# Shaping a nanobody against a Bacteroidales tetratricopeptide repeat protein

A binder at this site has to satisfy two kinds of chemistry at once. The target's helices offer greasy side chains, which favor being covered, next to charged and polar groups, which need water or a hydrogen-bonding partner. An adjoining loop adds exposed backbone and an arginine.

The target is a tetratricopeptide repeat protein from Bacteroidales, possibly a single domain of it: MKNIQQIKDLVSSGSADEVIRATDEWILAGSRDADMAMALYLRGNAFRQKQQWGSAMNCYLQAIEIDPDGPATEAYRNAQDILAYYHKDYYNP

The starting binder is a nanobody (VHH): EVQLVESGGGLVQAGESLRLSCAASGSIASSIILGWYRQPPGKQREGVAAIDRFDSTVYAESVKGRFAISKANAKNTVYLQMNSLRPEDTAVYYCKVIDRNGEYWGQGTQVTVSS

Predicted complex (target, then binder):
Amino acid sequence: MKNIQQIKDLVSSGSADEVIRATDEWILAGSRDADMAMALYLRGNAFRQKQQWGSAMNCYLQAIEIDPDGPATEAYRNAQDILAYYHKDYYNP
Amino acid sequence: EVQLVESGGGLVQAGESLRLSCAASGSIASSIILGWYRQPPGKQREGVAAIDRFDSTVYAESVKGRFAISKANAKNTVYLQMNSLRPEDTAVYYCKVIDRNGEYWGQGTQVTVSS
Repeated sequence: MKNIQQIKDLVSSGSADEVIRATDEWILAGSRDADMAMALYLRGNAFRQKQQWGSAMNCYLQAIEIDPDGPATEAYRNAQDILAYYHKDYYNP
Repeated sequence: EVQLVESGGGLVQAGESLRLSCAASGSIASSIILGWYRQPPGKQREGVAAIDRFDSTVYAESVKGRFAISKANAKNTVYLQMNSLRPEDTAVYYCKVIDRNGEYWGQGTQVTVSS
């Protein structure tokens, strides 16, 4: 199982699918703690990189519910703002 | 607090199937992660399968293609369909739920696969 820093390096290299696979191991092996929340946050970042916004937001929500003081809270809010901006003309007739 | 009760374990021959159920005392709809774990004789507990609130699933490599996790939120129940069972699948199987308040485990159900 890769440690959290190794997963961060995969995100930086553009290996979104590899990040998703590595965080699968955390979902199976991990406990309810800050490392699980960080793994879910990094998984959300990988889905966002793939333009899979729904999956990204779901991962951030899971991370927030475990650790609301972690980075997923701001990431979720920022993603909401981006999606609301791009959908503004669709919902604001 | 969520209480979990597993059922469906038993003794089967290799190649046969079993379906495990995990009944929760409360709603599982808001659960973060729901999973099945197993402890083989004399070994550490290991993850088998997990499903999240959004129906995304993950599996241990040793069970991919043979086991399937599912849930029914209306019944507050998590399932593990175990096909093509092998002697090395022999273990006590545990249900786990992670929600915003904590991590909860069932008492376990024995699965024994004879050759």

Residues are numbered sequentially along each chain, without an antibody numbering scheme. All structures and outcomes here are computed, and none has been confirmed by experiment. Each variant carries one substitution and is compared with the parent, the best design up to that point.

## Histidine in place of Ile32

The binder's Ile32, in CDR1, rests against Gln62, Glu65 and Ile66 of the target. Would the histidine variant be predicted to bind better or worse than the parent?

Far worse. No reliable binding arrangement emerges, so its contacts cannot be read. A flat, polar ring is probably a poor replacement for a branched hydrocarbon beside the target's Ile66.

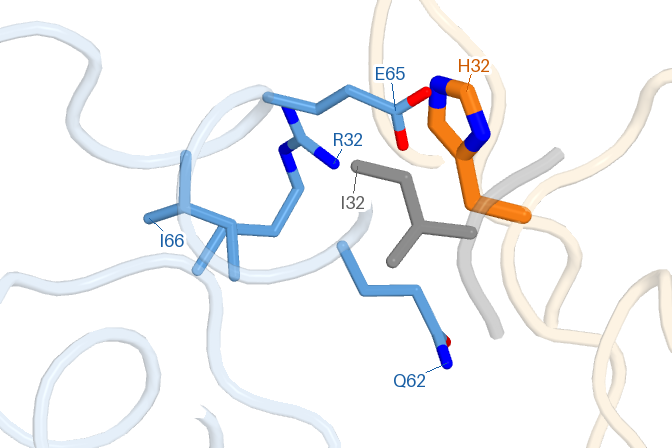
Histidine in place of Ile32 near target Arg32, Gln62, Glu65 and Ile66, with the old side chain gray, the new one orange and target residues blue. The close-ups each come from a single predicted structure, whose polar contacts are dashed; the text follows the consensus of the predictions, so the two can differ.

## Asparagine in place of Val58

The binder's Val58, in CDR2, lies against the target's Asp24, Ile27 and Leu28. Would asparagine make the binder better?

Probably not; the prediction is much worse, and the variant's placement on the target is uncertain. Asparagine is close to valine in size, but its amide wants hydrogen bonds that the side chains of Ile27 and Leu28 cannot supply, which may explain the loss.

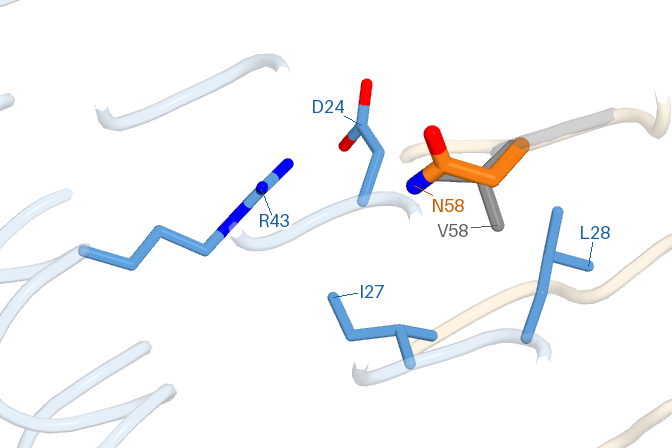
Asparagine in place of Val58, laid onto the parent's pose, with target Asp24, Ile27, Leu28 and Arg43.

## Isoleucine in place of Gly102

Gly102, in the binder's CDR3, only grazes the target's Arg32. Between the isoleucine variant and the parent, which is expected to bind more tightly?

The parent, by a wide margin. Isoleucine finds no lasting contact. The binder's Asp99 and Arg100 lose their backbone hydrogen bonds to Arg32, and its Ile33 leaves target Met36. New contacts, from binder Asn101 to Arg32 and binder Phe54 to target Leu61, do not compensate. The loop may need a backbone shape that glycine adopts easily.

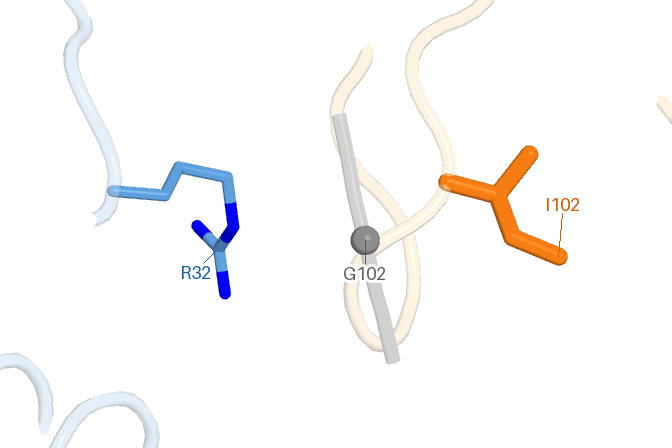
Isoleucine in place of Gly102, with target Arg32.

## Aspartate in place of Glu103

The binder's Glu103, also in CDR3, hydrogen-bonds to the backbone of target Arg32. Is the aspartate variant predicted to bind better or worse than the parent?

Better, and it becomes the parent. Aspartate only brushes the target's Gly30 and Arg32, while binder Ile98 gains packing on Gly30 and binder Ile33 loses it on Met36. The shorter side chain may let CDR3 settle against the target's loop, though the contacts give no clear explanation.

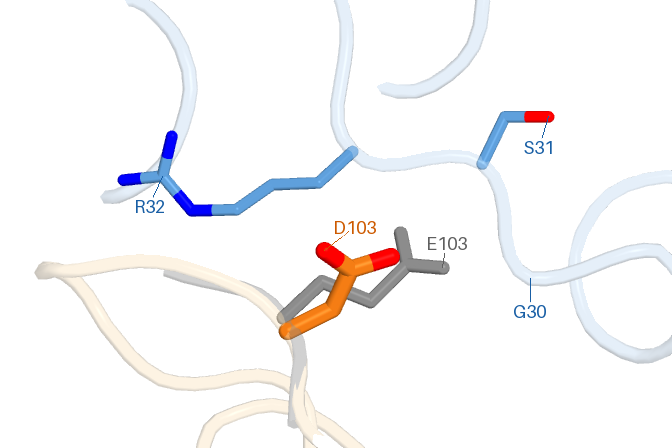
Aspartate in place of Glu103, with target Gly30, Ser31 and Arg32.

## Tyrosine in place of Asp52

The binder's Asp52, in CDR2, lies against the target's Gln62 and hydrogen-bonds to it. Would tyrosine improve the binder?

Probably not; predicted binding falls sharply. Yet tyrosine reaches the target's Ile27, Leu40 and Gln62 and hydrogen-bonds to Arg43, while binder Arg53 and Phe54 also gain contacts. These additions do not explain the result. The ring may crowd the interface, or the lost negative charge may matter near Arg43.

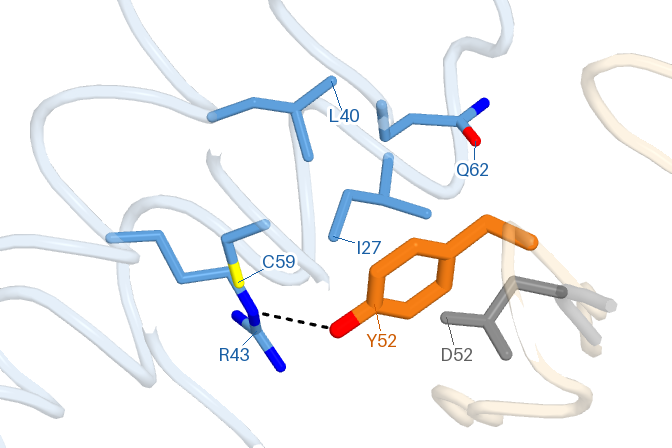
Tyrosine in place of Asp52, with target Ile27, Leu40, Arg43, Cys59 and Gln62.

## Tryptophan in place of Ile98

The binder's Ile98, in CDR3, sits against Gly30 and Arg32 in the target's loop. Which should bind more tightly in the prediction, the tryptophan variant or the parent?

The parent, by far. Tryptophan keeps Arg32 and extends to the target's Met36 and Ile66, but no longer covers Gly30. Binder Phe54 gains target Leu61, while binder Ile32 loses its packing on Ile66. The large ring seems to take surface that a neighbor already covered well.

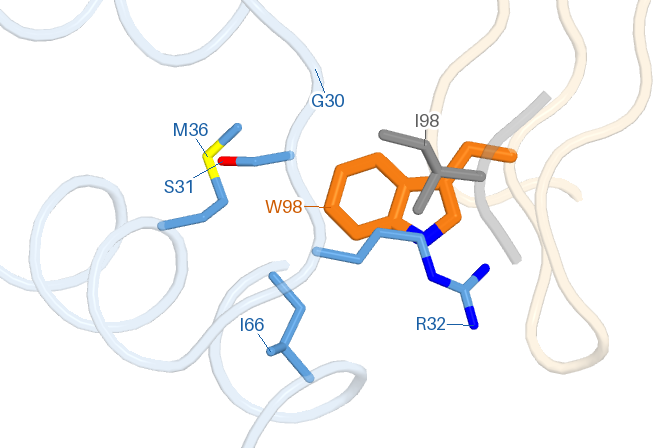
Tryptophan in place of Ile98, with target Gly30, Ser31, Arg32, Met36 and Ile66.

## Aspartate in place of Asn101

Asn101, in the binder's CDR3, has only a glancing contact with target Arg32. Would the aspartate variant be expected to bind better or worse than the parent?

Neither; it comes out about the same, and the parent stays. Aspartate is just as loosely associated with Arg32. An acid near an arginine probably gains little unless the two are held close enough to pair.

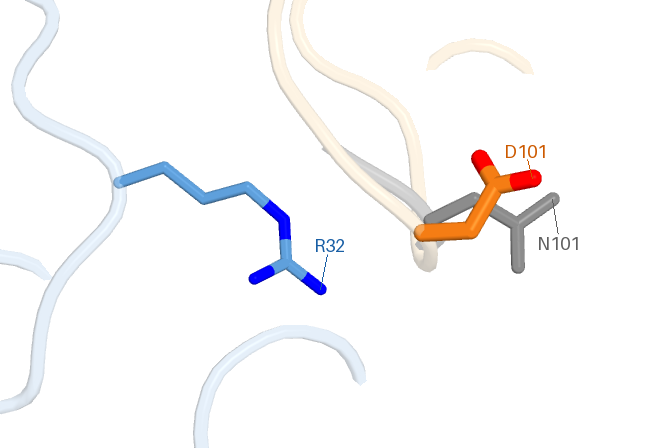
Aspartate in place of Asn101, with target Arg32.

## Tyrosine in place of Arg100

The binder's Arg100, in CDR3, hydrogen-bonds through its backbone to target Arg32. In the starting design it also forms a salt bridge with target Glu65. Would tyrosine make a better binder?

Probably not; it looks much worse in the prediction. The backbone bond survives, which points to the side chain. Losing a positive charge near Glu65 is a plausible cause, although that salt bridge is not evident in the current parent.

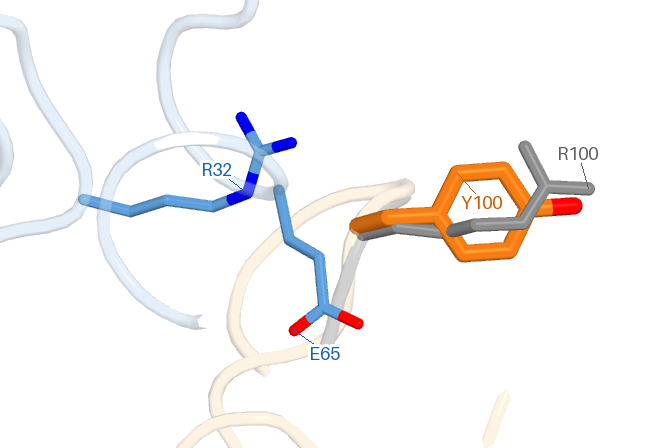
Tyrosine in place of Arg100, with target Arg32 and Glu65.

## Phenylalanine in place of Ile33

In the parent, CDR1 residue Ile33 makes only light contact with the target's Ile27, Met36 and Gln62. Of the phenylalanine variant and the parent, which is predicted to bind more tightly?

The phenylalanine variant, which becomes the parent. Its ring packs against all three and reaches target Leu40 too, although binder Asp52 loses its packing on Gln62. The likely reason is that phenylalanine fills a hydrophobic patch that isoleucine left partly uncovered.

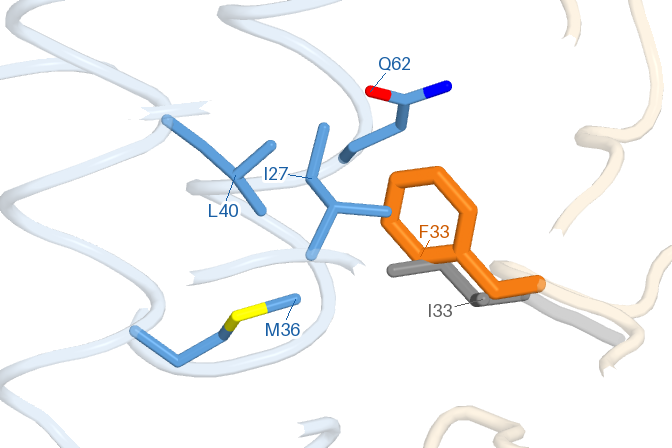
Phenylalanine in place of Ile33, with target Ile27, Met36, Leu40 and Gln62.

## Lysine in place of Asp99

The binder's Asp99, in CDR3, makes a backbone hydrogen bond to target Arg32. Is the lysine variant expected to bind better or worse than the parent?

Better, and it is carried forward as the parent. Lysine itself hardly meets Arg32. Elsewhere, binder Arg53 gains hydrogen bonds to the target's Gln62 and Leu61 backbone, and binder Phe54 packs against Leu61, while binder Ile32 loses its packing on Gln62. The benefit appears indirect, perhaps from a small repositioning or from the charge reversal near an acidic stretch of helix.

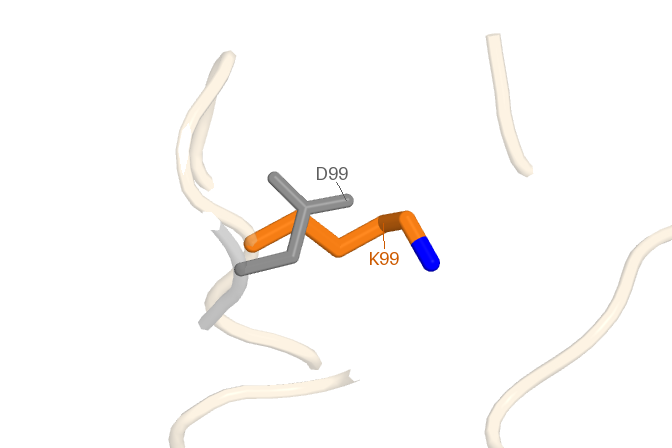
Lysine in place of Asp99, with no target residue near enough to be drawn.

## Leucine in place of Asp103

In this parent, the binder's Asp103 forms a salt bridge with target Arg32. Would leucine improve the binder?

Probably not; predicted binding looks unchanged, so aspartate stays. Leucine packs against Arg32 instead. Contacts around target Gln62 reshuffle, and the binder's Ile32 and Arg53 lose their links to target Ile66 and Leu61, respectively. Aspartate and leucine have similar shapes and are both shorter than glutamate, so size may matter more here than charge.

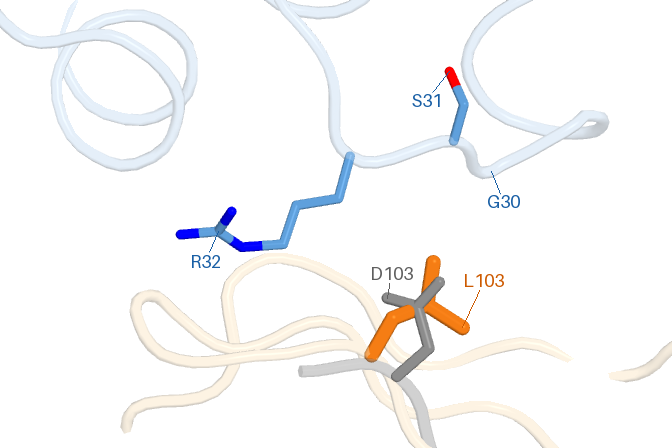
Leucine in place of Asp103, with target Gly30, Ser31 and Arg32.

## Tryptophan in place of Phe54

The binder's Phe54, in CDR2, lies across the target's Asn58, Leu61 and Gln62. Which is expected to bind more tightly, the tryptophan variant or the parent?

Neither; they look equivalent, and phenylalanine is kept. Tryptophan covers the same residues, with the same reshuffling elsewhere as in the Leu103 variant. This position seems to have room for a larger ring but little more to offer it.

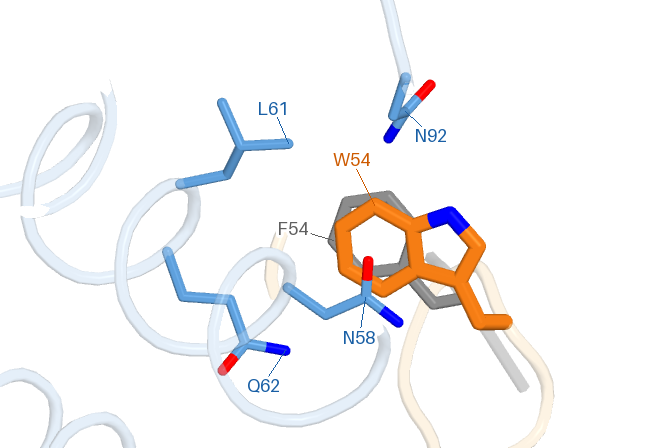
Tryptophan in place of Phe54, with target Asn58, Leu61, Gln62 and Asn92.

## Proline in place of Gly102

The binder's Gly102 still only skims target Arg32. Would the proline variant be predicted to bind better or worse than the parent?

Worse. Proline touches Arg32 just as lightly. The shifts elsewhere match those in the Leu103 and Trp54 variants, where they cost nothing overall, so they do not explain the drop. Proline and isoleucine both restrict the backbone, suggesting that CDR3 benefits from glycine's freedom.

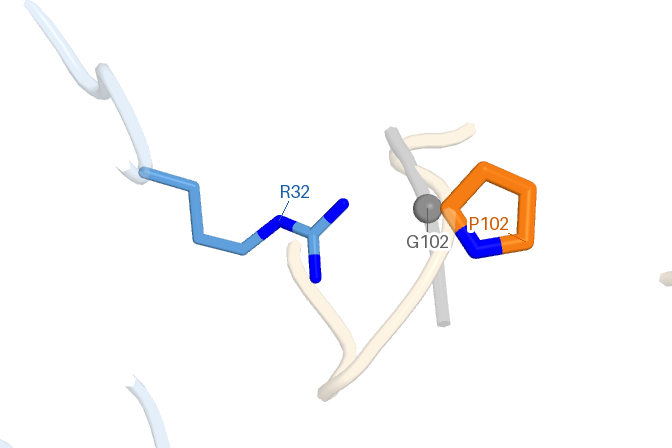
Proline in place of Gly102, with target Arg32.

## Valine in place of Phe33

The binder's Phe33 covers the target's Ile27, Met36 and Leu40. Would valine make the binder better?

Probably not; the computed outcome is far worse. Valine reaches none of the three and only brushes target Gln62. The binder's Ile32 and Arg53 also lose hydrogen bonds to the target, though its Asp52 regains packing on Gln62. Valine is hydrophobic but apparently too short for this patch.

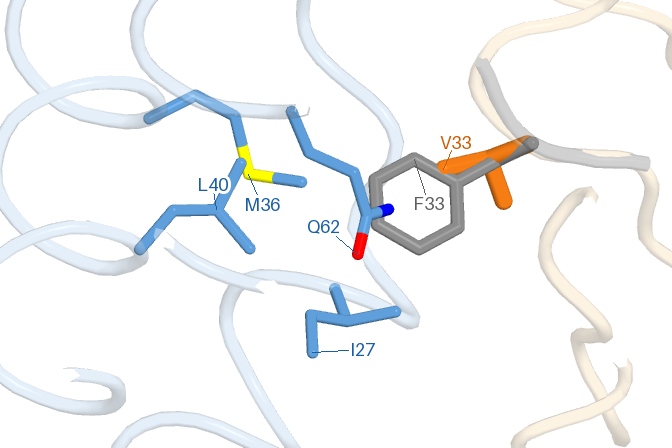
Valine in place of Phe33, with target Ile27, Met36, Leu40 and Gln62.

## Tyrosine in place of Phe33

The parent again offers Phe33, set against target Ile27, Met36 and Leu40. Between the tyrosine variant and the parent, which is predicted to bind more tightly?

Neither; they come out about level, and the parent stays. Tyrosine keeps the same packing, and its hydroxyl adds no hydrogen bond to the target. The aromatic ring seems to be what counts.

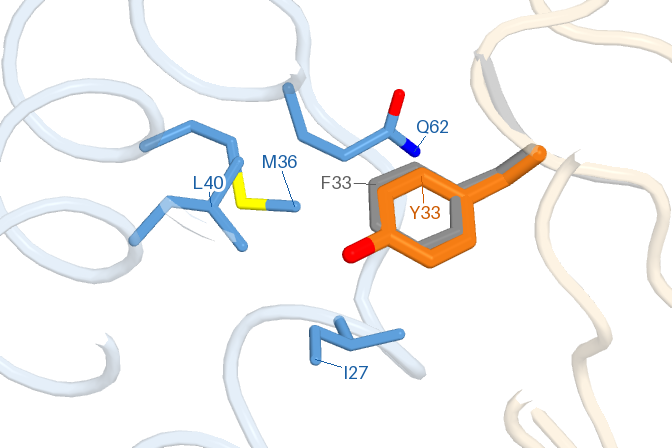
Tyrosine in place of Phe33, with target Ile27, Met36, Leu40 and Gln62.

## Proline in place of Lys99

The binder's Lys99 is only faintly in contact with target Arg32. Is the proline variant expected to bind better or worse than the parent?

Much worse. Proline makes a backbone hydrogen bond to Arg32 and packs against it and target Ile66, but the whole binder shifts. Its Phe33 loses the target's Met36 and Leu40, and its Arg53 loses the bond to Leu61. A stiffened CDR3 probably buys local contacts at the expense of more valuable ones.

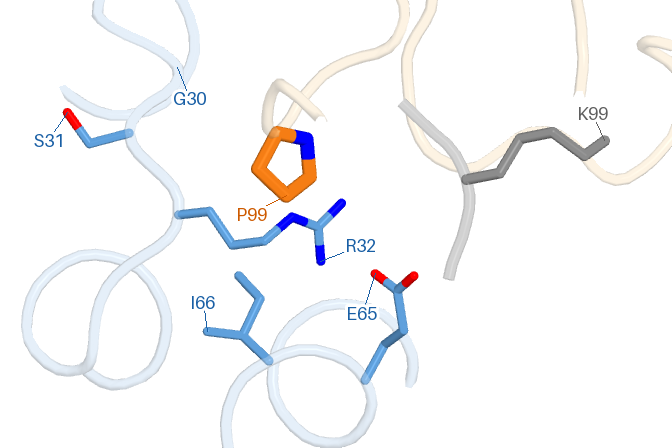
Proline in place of Lys99, with the parent laid onto the new pose and target Gly30, Ser31, Arg32, Glu65 and Ile66.

## Tyrosine in place of Asp52, in the current parent

With Phe33 and Lys99 present, the binder's Asp52 has only slight contact with target Gln62. Would tyrosine improve the binder in this setting?

Probably not; the prediction is again far worse. Tyrosine packs against the target's Ile27 and Gln62 and hydrogen-bonds to Arg43, and binder Lys64 gains a salt bridge with target Asp24. However, binder Ile32 loses target Ile66, and binder Phe33 loses target Leu40. Since tyrosine fares poorly beside either Ile33 or Phe33, its bulk or the missing charge is a likelier cause than a conflict with one neighbor.

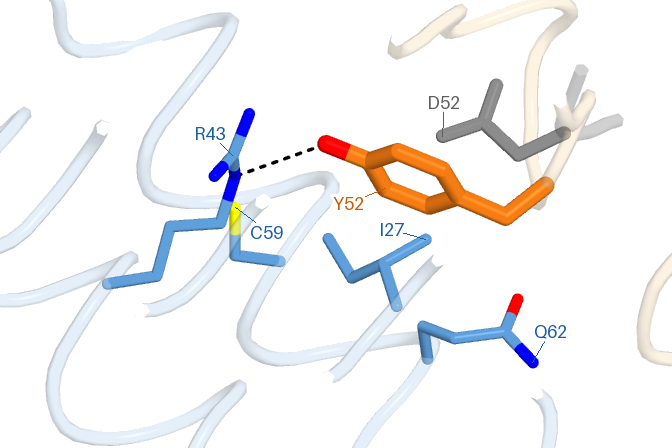
Tyrosine in place of Asp52 in the current parent, with target Ile27, Arg43, Cys59 and Gln62.

## The resulting design

The best design carries aspartate in place of Glu103, phenylalanine in place of Ile33 and lysine in place of Asp99. It is predicted to bind far better than the starting nanobody, with a confidently modelled interface.

Its sequence is: EVQLVESGGGLVQAGESLRLSCAASGSIASSIFLGWYRQPPGKQREGVAAIDRFDSTVYAESVKGRFAISKANAKNTVYLQMNSLRPEDTAVYYCKVIKRNGDYWGQGTQVTVSS

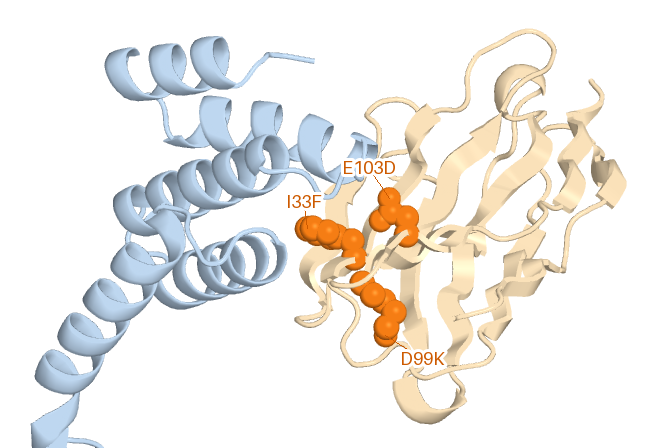
The whole final complex, with the target pale blue, the binder pale orange and the side chains that differ from the start as orange spheres.

## What this target wants from a binder

The predictions favor well-fitted hydrophobic side chains on the helices: an aromatic ring at binder position 33 over target Ile27, Met36 and Leu40, valine at 58 against Ile27 and Leu28, and isoleucine at 32 against Ile66. Either phenylalanine or tryptophan serves at 54, over target Leu61.

Around this core, the binder's Arg53 and Arg100 pair with target Glu65, while its Tyr37 and Lys96 hydrogen-bond to the backbones of target Leu28 and Gly30. Of these, only Arg100 is varied, and the predictions favor keeping it. Along the target's loop they favor isoleucine at binder position 98, lysine at 99, glycine at 102, and aspartate or leucine at 103.

They disfavor polar replacements at binder positions 32 and 58, a small side chain at 33, bulky rings at 52 and 98, and proline at 99 or 102. Extra contacts are a poor guide here, since several variants gain them and are still predicted to bind much less well.